The target is a bacterial RNA-binding S4 domain-containing protein.

Target sequence: MNDPLKIIAELKEEFVELYKILKFEGLVESGGMAKQIIADGQVIVNGEVETRKRKKIIAGDKIEYSGQSIDVKGKKVKP

Starting antibody Fv, numbered sequentially along each chain: VH: EVQLQQSGPELVKPGASVKVSCKASGYTFTYYAMYWVKQSHGKSLEWIGYINPGNGRTSYNQKFKGKATLTVDKSSSTAFMHLNSLTSEDSAVYYCARAIPAYGGGMAYWGQGTSVTVSS VL: DIVLTQSPASLAVSLGQRATISCKASQSLLEFGNNRLNWYQQKPGQPPKLLIYAASNRASAIPARFSGSGSGTDFTLNIHPVQEEDAATYYCQQTLSTPLTFGGGTKLEIK

This is the structural model for those sequences.
């Protein structure tokens, strides 16, 4: 059973920009909100505050915002 | 300043429902999760659940699924907790709380608590 | 569920001395080199007050006489020197996994 506080996101590409994954996973309603909360220092990547809106997020990264987290996984290789 | 103002005490009969409110001020309501915590008399604290006011997403302690329902009203910056089918075991003080944004951050802002007493 | 076991359940400490409160977790709370363990103070009729987050970081406006230490499964809250206003119940809390859980509490009294 998935925990809505802990999201597992599988990348389709090698990376995704931080503000995009926050929106794609539903932690924020818009890209504009994502950029604002990142700039305000409210987003944690791998245990550290991240203020770079376009930070490249890769497999193995963990993102936290407002009590929710995203564990980022790489693309599965099986057919 | 950050403030969380909760609704007043409730005295209700078994089987009834109650809706506790938590009005937030001093910050952007939709940017921070709201947590709800139960404290029975003379006992420790129990996490009930969480709501993200920006998207309405919730997560519940399994113990409180079916008992508690968390909602928000963005226009009034108010979070609500609905408790149904009350029994004496639901008598407690209930708190709303907001976390700080630091890694591993705790609940730094608490409402004053709402006492719910279920009596026959 | 992660169980947090606090000890002692209560203690009495003389003014100016050291109070030491333990919290043991049923599994490691360490993540990214940081521990997801918080400490709260609660006085009767009041909500809990955050003292320490991430095991060792003092929350805003918390006096230096409160300090947290420990890692993994074993954590300690120290209060030194103890003052009269420190009489309260202290709770640890983990935020590593849901459900978020609290310890059973430790009541501190001043002799």
């Amino acid at each position: 059973m998935n925990d809505p506080l802990k999201i597992i996101a599988e990348l389709k590409e090698e990376f995704v920009e931080l503000y995009k994954i926050l929106k794609f996973e539903g932690l924020v309603e818009s890209g504009g909100m994502a950029k604002q909360i990142i700039a305000d220092g409210q987003v944690i990547v791998n245990g550290e505050v991240e203020t770079r809106k376009r930070k490249k997020i890769i497999a193995g990264d963990k993102i936290e915002y407002s009590g929710q987290s995203i564990d980022v996984k790489g693309k599965k290789v099986k057919p | 300043e950050v403030q969380l103002q909760q609704s007043g005490p409730e005295l209700v009969k078994p089987g009834a429902s109650v809706k506790v409110s938590c009005k937030a001020s001093g910050y952007t309501f939709t940017y921070y999760a709201m947590y709800w915590v139960k404290q029975s008399h003379g006992k420790s604290l129990e996490w009930i659940g969480y709501i993200n006011p920006g998207n309405g997403r919730t997560s519940y302690n399994q113990k409180f699924k079916g008992k508690a329902t968390l909602t928000v009203d963005k226009s009034s910056s108010t979070a609500f907790m609905h408790l149904n089918s009350l029994t004496s075991e639901d008598s407690a003080v209930y708190y709303c709380a907001r976390a700080i944004p630091a890694y591993g951050g705790g609940m730094a802002y608490w409402g004053q608590g709402t006492s719910v007493t279920v009596s026959s | 569920d992660i169980v947090l076991t606090q000890s002692p359940a209560s203690l009495a400490v003389s003014l100016g001395q050291r109070a030491t409160i333990s919290c043991k977790a049923s599994q490691s709370l360490l993540e990214f080199g940081n521990n997801r363990l918080n400490w709260y103070q609660q006085k009767p009729g009041q909500p809990p007050k955050l003292l320490i987050y991430a095991a060792s970081n003092r929350a805003s406006a918390i006096p230096a006489r409160f300090s947290g230490s420990g890692s993994g499964t074993d954590f300690t809250l120290n209060i030194h020197p103890v003052q009269e206003e420190d009489a309260a119940t202290y709770y640890c809390q983990q935020t590593l996994s849901t459900p978020l859980t609290f310890g059973g509490g430790t009541k501190l009294e001043i002799k």

All structures and binding outcomes here are computed predictions, not measurements.

## Design 1: heavy Y31 and R57

The edits are heavy Y31->Q + R57->E. Y31 lies against target M33, Q36, I37 and Q42, with a backbone hydrogen bond to Y65, while R57 hydrogen-bonds to the backbone of target E25.

Once these edits are introduced, the predicted interaction weakens sharply relative to the starting design, which remains the baseline. No reliable pose emerges. Losing a broad aromatic surface could be costly, as could bringing a negative charge toward E25.

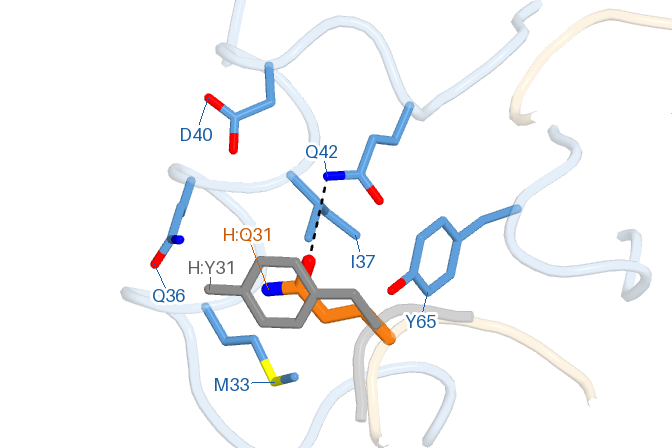
Heavy Y31->Q near target M33, Q36, I37 and Y65, with the old side chain gray, the new one orange and target residues blue. Throughout, dashed lines are the polar contacts of just the one model drawn; the text follows the consensus of the predictions, so the two can differ.

## Design 2: heavy A33 and N55

In heavy A33->K + N55->H, A33 starts out resting on target S66 and bonding to it through the backbone. N55 hydrogen-bonds to the backbone of target G26.

Computationally, this design binds far less favorably than the baseline. Its placement is uncertain. Lysine may be too long for the space beside S66, though histidine could also contribute.

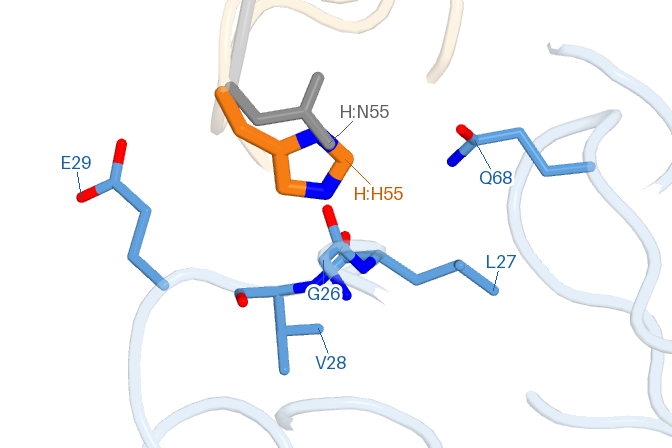
Heavy N55->H, laid onto the earlier design's pose, near target G26, L27 and V28.

## Design 3: heavy G54

Heavy G54->T adds a side chain where glycine only grazes target E29.

In the predictions, this design matches the baseline and is not kept. Threonine settles against target V28 and E29, while heavy Y32 gains a hydrogen bond to target Q42 and heavy P101 packs against Q42. There is evidently room here, but extra contact need not bring a gain.

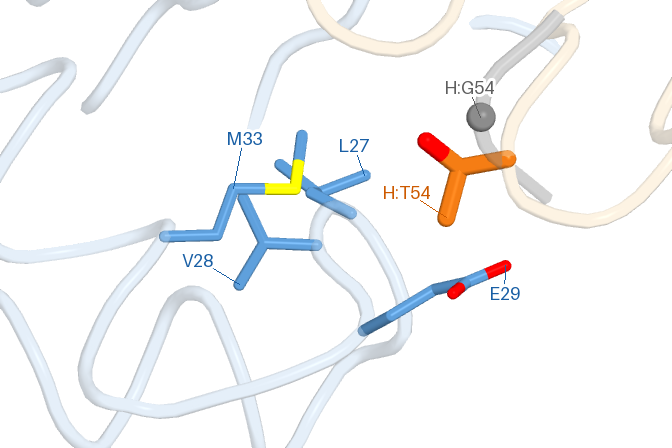
Heavy G54->T beside target V28 and E29.

## Design 4: heavy N52 and Y103

Heavy N52->L + Y103->W changes an asparagine that brushes target L27 and Q68, and a CDR-H3 tyrosine lying on target I44 and G47.

This variant looks like a worse predicted binder than the baseline. Without a dependable pose, the cause stays open: position 52 may need a polar group, or tryptophan may overfill the tyrosine's site.

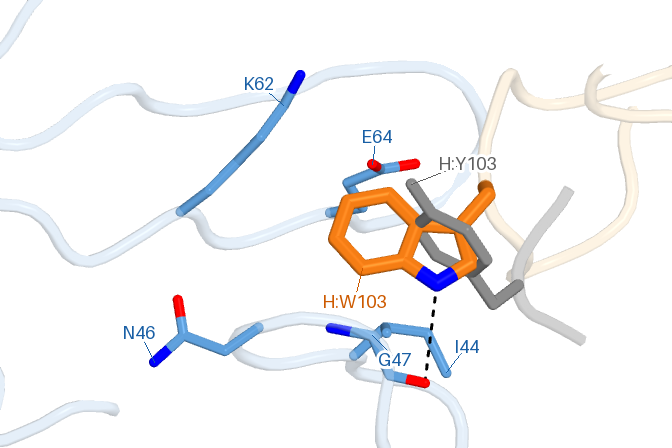
Heavy Y103->W near target I44 and G47.

## Design 5: light F32

Light F32->Q replaces a ring that rests on target N46 and K62.

Should the binder carry this edit, its affinity is expected to hold steady, so the baseline stays. Glutamine keeps the K62 contact but loses N46. Among other shifts, light E31 stops packing against K62 and gains a salt bridge to target K6. The ring appears dispensable, perhaps because its neighbors adjust.

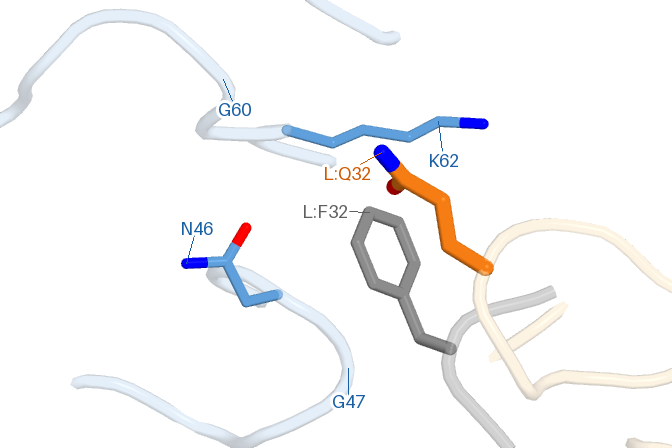
Light F32->Q beside target N46 and K62.

## Design 6: heavy Y35 and light E31

The edits are heavy Y35->F + light E31->R. Y35 scarcely reaches target G67. E31 forms a salt bridge with target K62, although it also sits near the like-charged E64.

After these edits, the binder is predicted to bind much more loosely than the baseline, and it has no trustworthy pose. Turning attraction to K62 into repulsion is a plausible cause, but the lost tyrosine hydroxyl may matter too.

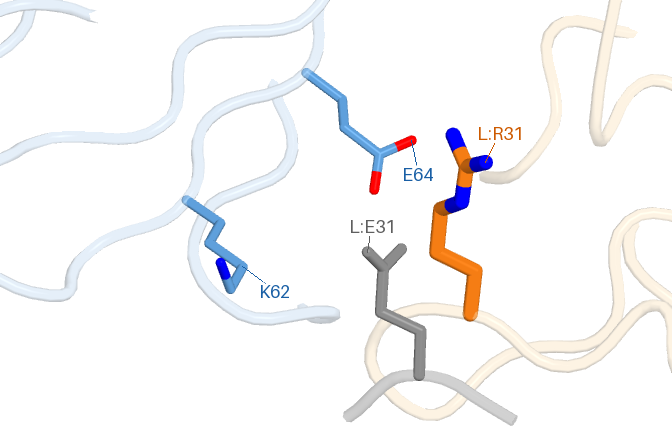
Light E31->R near target K62 and E64.

## Design 7: heavy Y35

Heavy Y35->K alters only the tyrosine that skims target G67.

With lysine introduced, the modelled interaction is weaker than the baseline's. The pose is unresolved, and so slight an original contact does not explain the loss. Y35 may support the surrounding loops, a role poorly suited to a flexible, charged side chain.

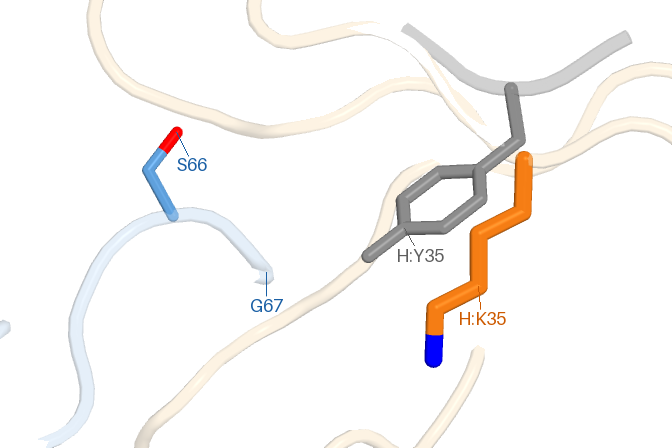
Heavy Y35->K near target S66 and G67.

## Design 8: heavy Y32 and G54

Heavy Y32->H + G54->A changes the tyrosine lying against target Q42 and the glycine at the edge of target E29.

Computationally, this design binds more favorably and becomes the baseline. H32 lightly touches target Q42, Y65 and S66, A54 brushes L27, E29 and M33, and heavy P101 packs against Q42. These modest contacts do not clearly explain the gain. Alanine might steady CDR-H2, or the smaller ring might fit better, but neither edit is tested alone.

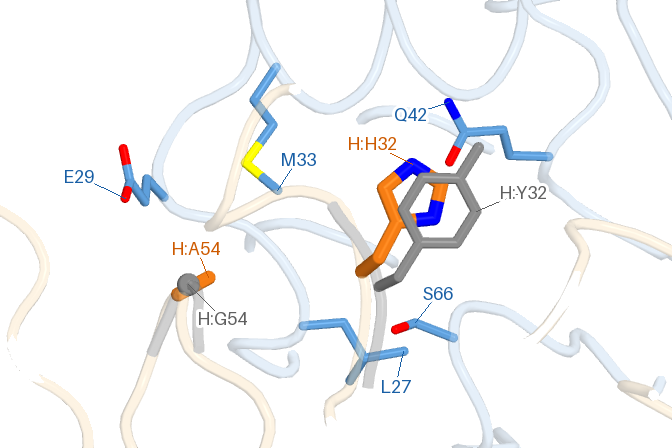
Heavy Y32->H + G54->A among target L27, E29, M33, Q42 and S66.

## Design 9: heavy T30 and A33

Before heavy T30->N + A33->V, T30 leans on target E29, and A33 meets target S66 through both packing and a backbone hydrogen bond.

This pair underperforms the baseline in the predictions. N30 only skims target E29, M33 and Y65, while V33 still touches S66 but loses the hydrogen bond. A larger residue at 33 may hold the backbone away, consistent with the earlier lysine design, though both include a second edit.

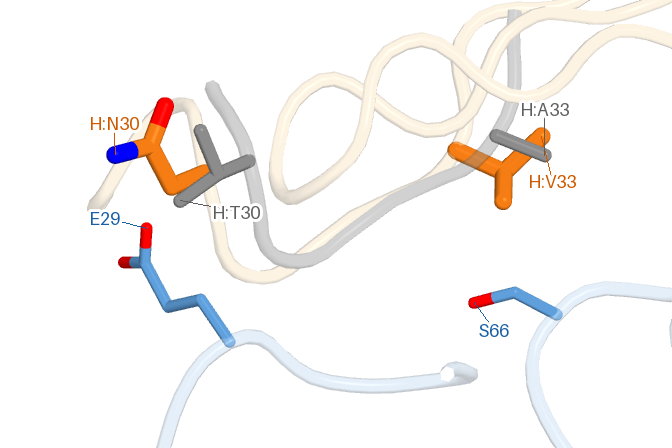
Heavy T30->N + A33->V near target E29 and S66.

## Design 10: heavy A54 and R57

Heavy A54->F + R57->K replaces the alanine brushing target L27, E29 and M33, and the arginine bonded to the backbone of target E25.

The variant looks like a weaker binder than the baseline in the model. F54 lies against target V28 and E29, but K57 makes no lasting contact. Lysine keeps the charge without arginine's reach and broad hydrogen-bonding group. That may explain the loss, or phenylalanine may be too bulky.

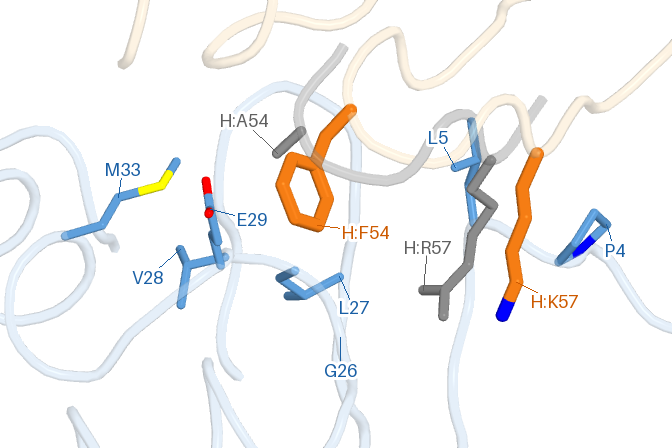
Heavy A54->F + R57->K near target G26, V28 and E29.

## Design 11: heavy N55

Heavy N55->V puts a branched, nonpolar side chain where asparagine hydrogen-bonds to the backbone of target G26.

Should the binder carry this edit, its predicted affinity rises greatly, making this the new baseline. V55 gives up the hydrogen bond and nestles against target V28. Elsewhere, light E31 gains a salt bridge to target K6, and light T98 a backbone hydrogen bond to target D3. Covering V28 with a compact hydrophobic group probably pays more than a polar bond for which water competes.

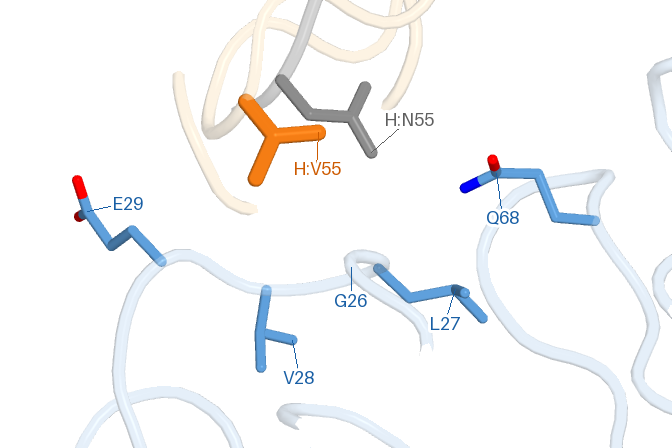
Heavy N55->V beside target G26 and V28.

## Design 12: light T98

Light T98->L replaces a threonine that contacts target D3 and L5 and hydrogen-bonds to D3 through both side chain and backbone.

After this edit, the binder is expected to bind more loosely than the baseline. Leucine retains only L5, and the salt bridge from light E31 to target K6 also disappears. Unlike the valine at heavy 55, this hydrophobic replacement faces an aspartate, which likely prefers threonine's hydroxyl.

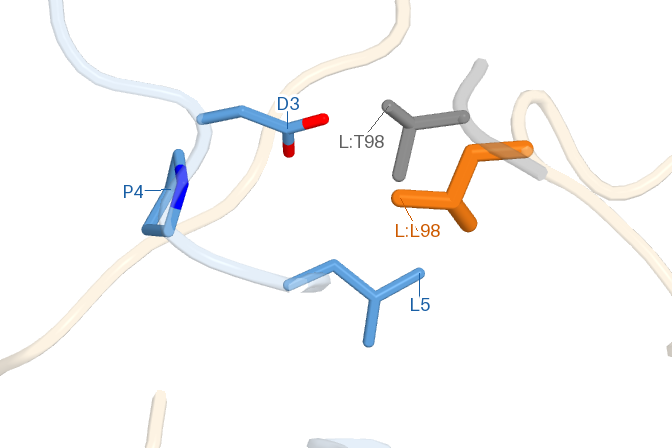
Light T98->L beside target D3, P4 and L5.

## Design 13: heavy S59 and P101

Heavy S59->H + P101->Q changes a serine tucked against target P4 and L5, and a proline resting on target Q42.

Once both are introduced, the computed interaction weakens relative to the baseline. The new residues keep the same partners, so their contacts offer little explanation. Light E31 loses its bridge to target K6; histidine may also crowd its site, or removing proline may loosen CDR-H3.

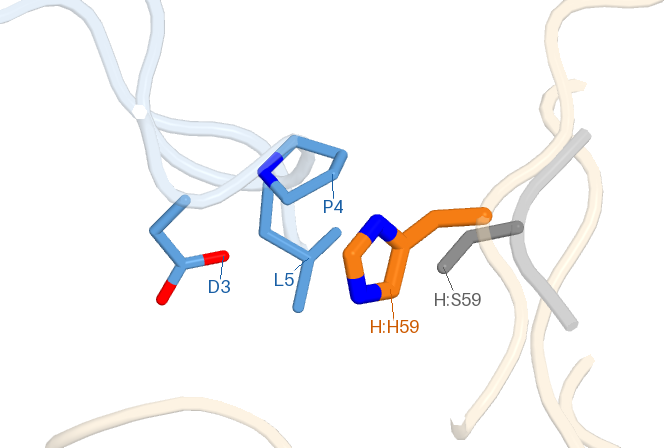
Heavy S59->H beside target P4 and L5.

## Design 14: heavy Y50 and light S97

The edits are heavy Y50->Q + light S97->Y. Y50 contacts target L5, G67 and Q68, and hydrogen-bonds to Q68 and the backbone of S66. S97 just reaches target D3.

Computationally, this design binds comparably to the baseline, which stays. Q50 keeps only L5, and Y97 remains marginal to D3. Y50 may matter less than its contacts suggest, unless the edits offset each other. The bridge from light E31 to target K6 vanishes here too, so its loss alone need not hurt.

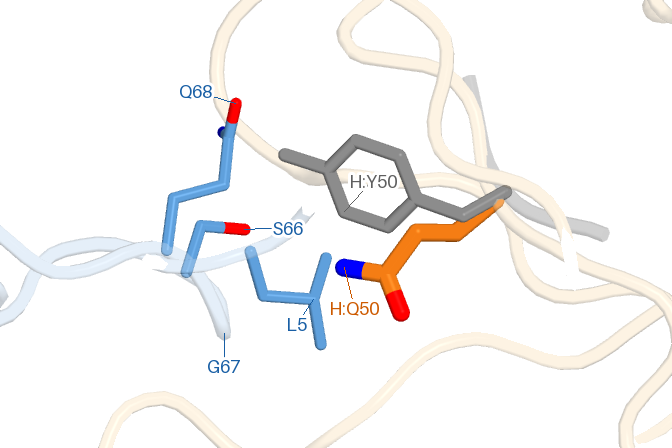
Heavy Y50->Q near target L5, S66, G67 and Q68.

## Design 15: heavy Y50

Heavy Y50->F removes only the hydroxyl from the tyrosine bonded to target S66 and Q68.

Its predicted standing is level with the baseline, and the edit is not retained. F50 loses those hydrogen bonds but still covers target L5 and Q68, and heavy N52 now packs against Q68. The hydroxyl apparently adds little net benefit.

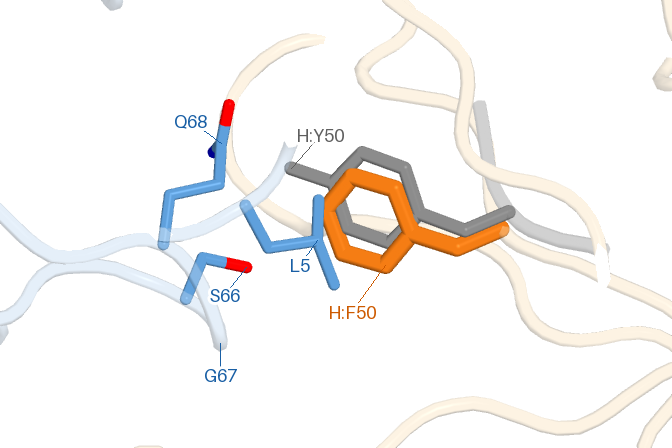
Heavy Y50->F near target L5, S66 and Q68.

## Design 16: heavy N52 and R57

Heavy N52->W + R57->K changes residues that, in the baseline, hydrogen-bond to the target backbone at L27 and E25, respectively.

This variant looks like a far worse predicted binder than the baseline. K57 preserves the E25 bond this time. W52 spreads across target L27, Y65, S66 and Q68 but loses its hydrogen bond, while heavy Y50 loses its bond to S66 and heavy P101 leaves Q42. Tryptophan probably wedges into too small a space, although lysine may share responsibility.

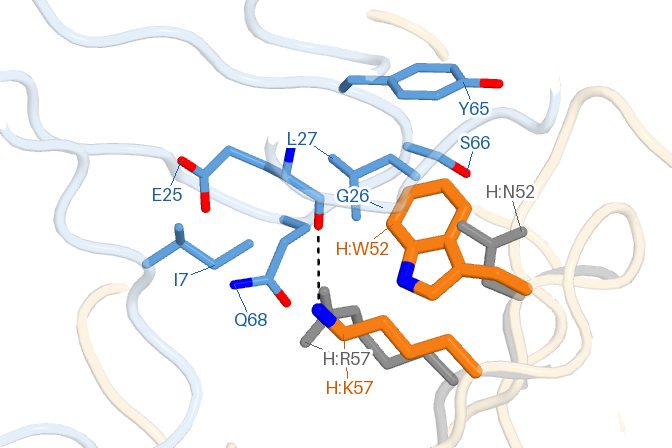
Heavy N52->W + R57->K among target E25, L27, Y65, S66 and Q68.

## What this target wants from a binder

The best design overall is design 11, carrying heavy Y32->H + G54->A + N55->V. It has a confidently modelled interface and is predicted to bind far better than the start.

Final sequence: VH: EVQLQQSGPELVKPGASVKVSCKASGYTFTYHAMYWVKQSHGKSLEWIGYINPAVGRTSYNQKFKGKATLTVDKSSSTAFMHLNSLTSEDSAVYYCARAIPAYGGGMAYWGQGTSVTVSS VL: DIVLTQSPASLAVSLGQRATISCKASQSLLEFGNNRLNWYQQKPGQPPKLLIYAASNRASAIPARFSGSGSGTDFTLNIHPVQEEDAATYYCQQTLSTPLTFGGGTKLEIK

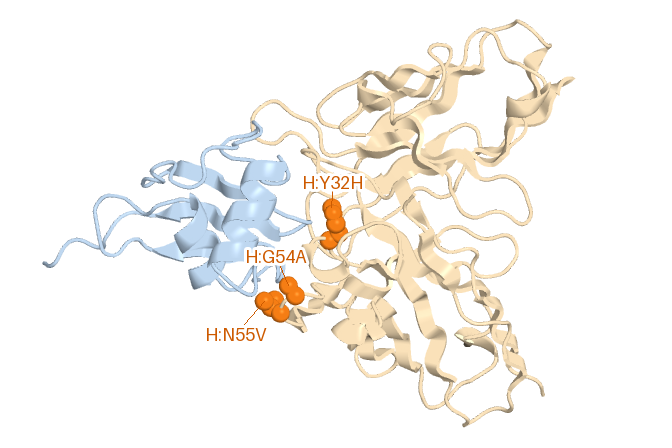
The final complex, with the target pale blue, the binder pale orange and side chains that differ from the start as orange spheres.

The predictions most clearly favor a compact hydrophobic residue at heavy 55, against target V28. Alanine at heavy 54, by target M33, is favored together with histidine at heavy 32. Light 98 appears to need a small hydrogen-bonding side chain for target D3, and heavy Y35 is best kept despite its slight contact.

Paired edits suggest, less firmly, keeping heavy Y31 on the target helix bearing M33 and I37, heavy Y103 on I44 and G47, and a small residue at heavy 33 beside S66. They also favor heavy N52 and R57 for bonds to the target backbone, and an acidic light 31 facing K62. Salt bridges from heavy K74 to target E29 and light R36 to target E64 are present but untested.

Heavy 50 and light 32 tolerate the changes tried. The predictions argue against charge reversals at heavy 57 or light 31, and against bulky replacements at heavy 33, 52 or 54, even where they add contacts.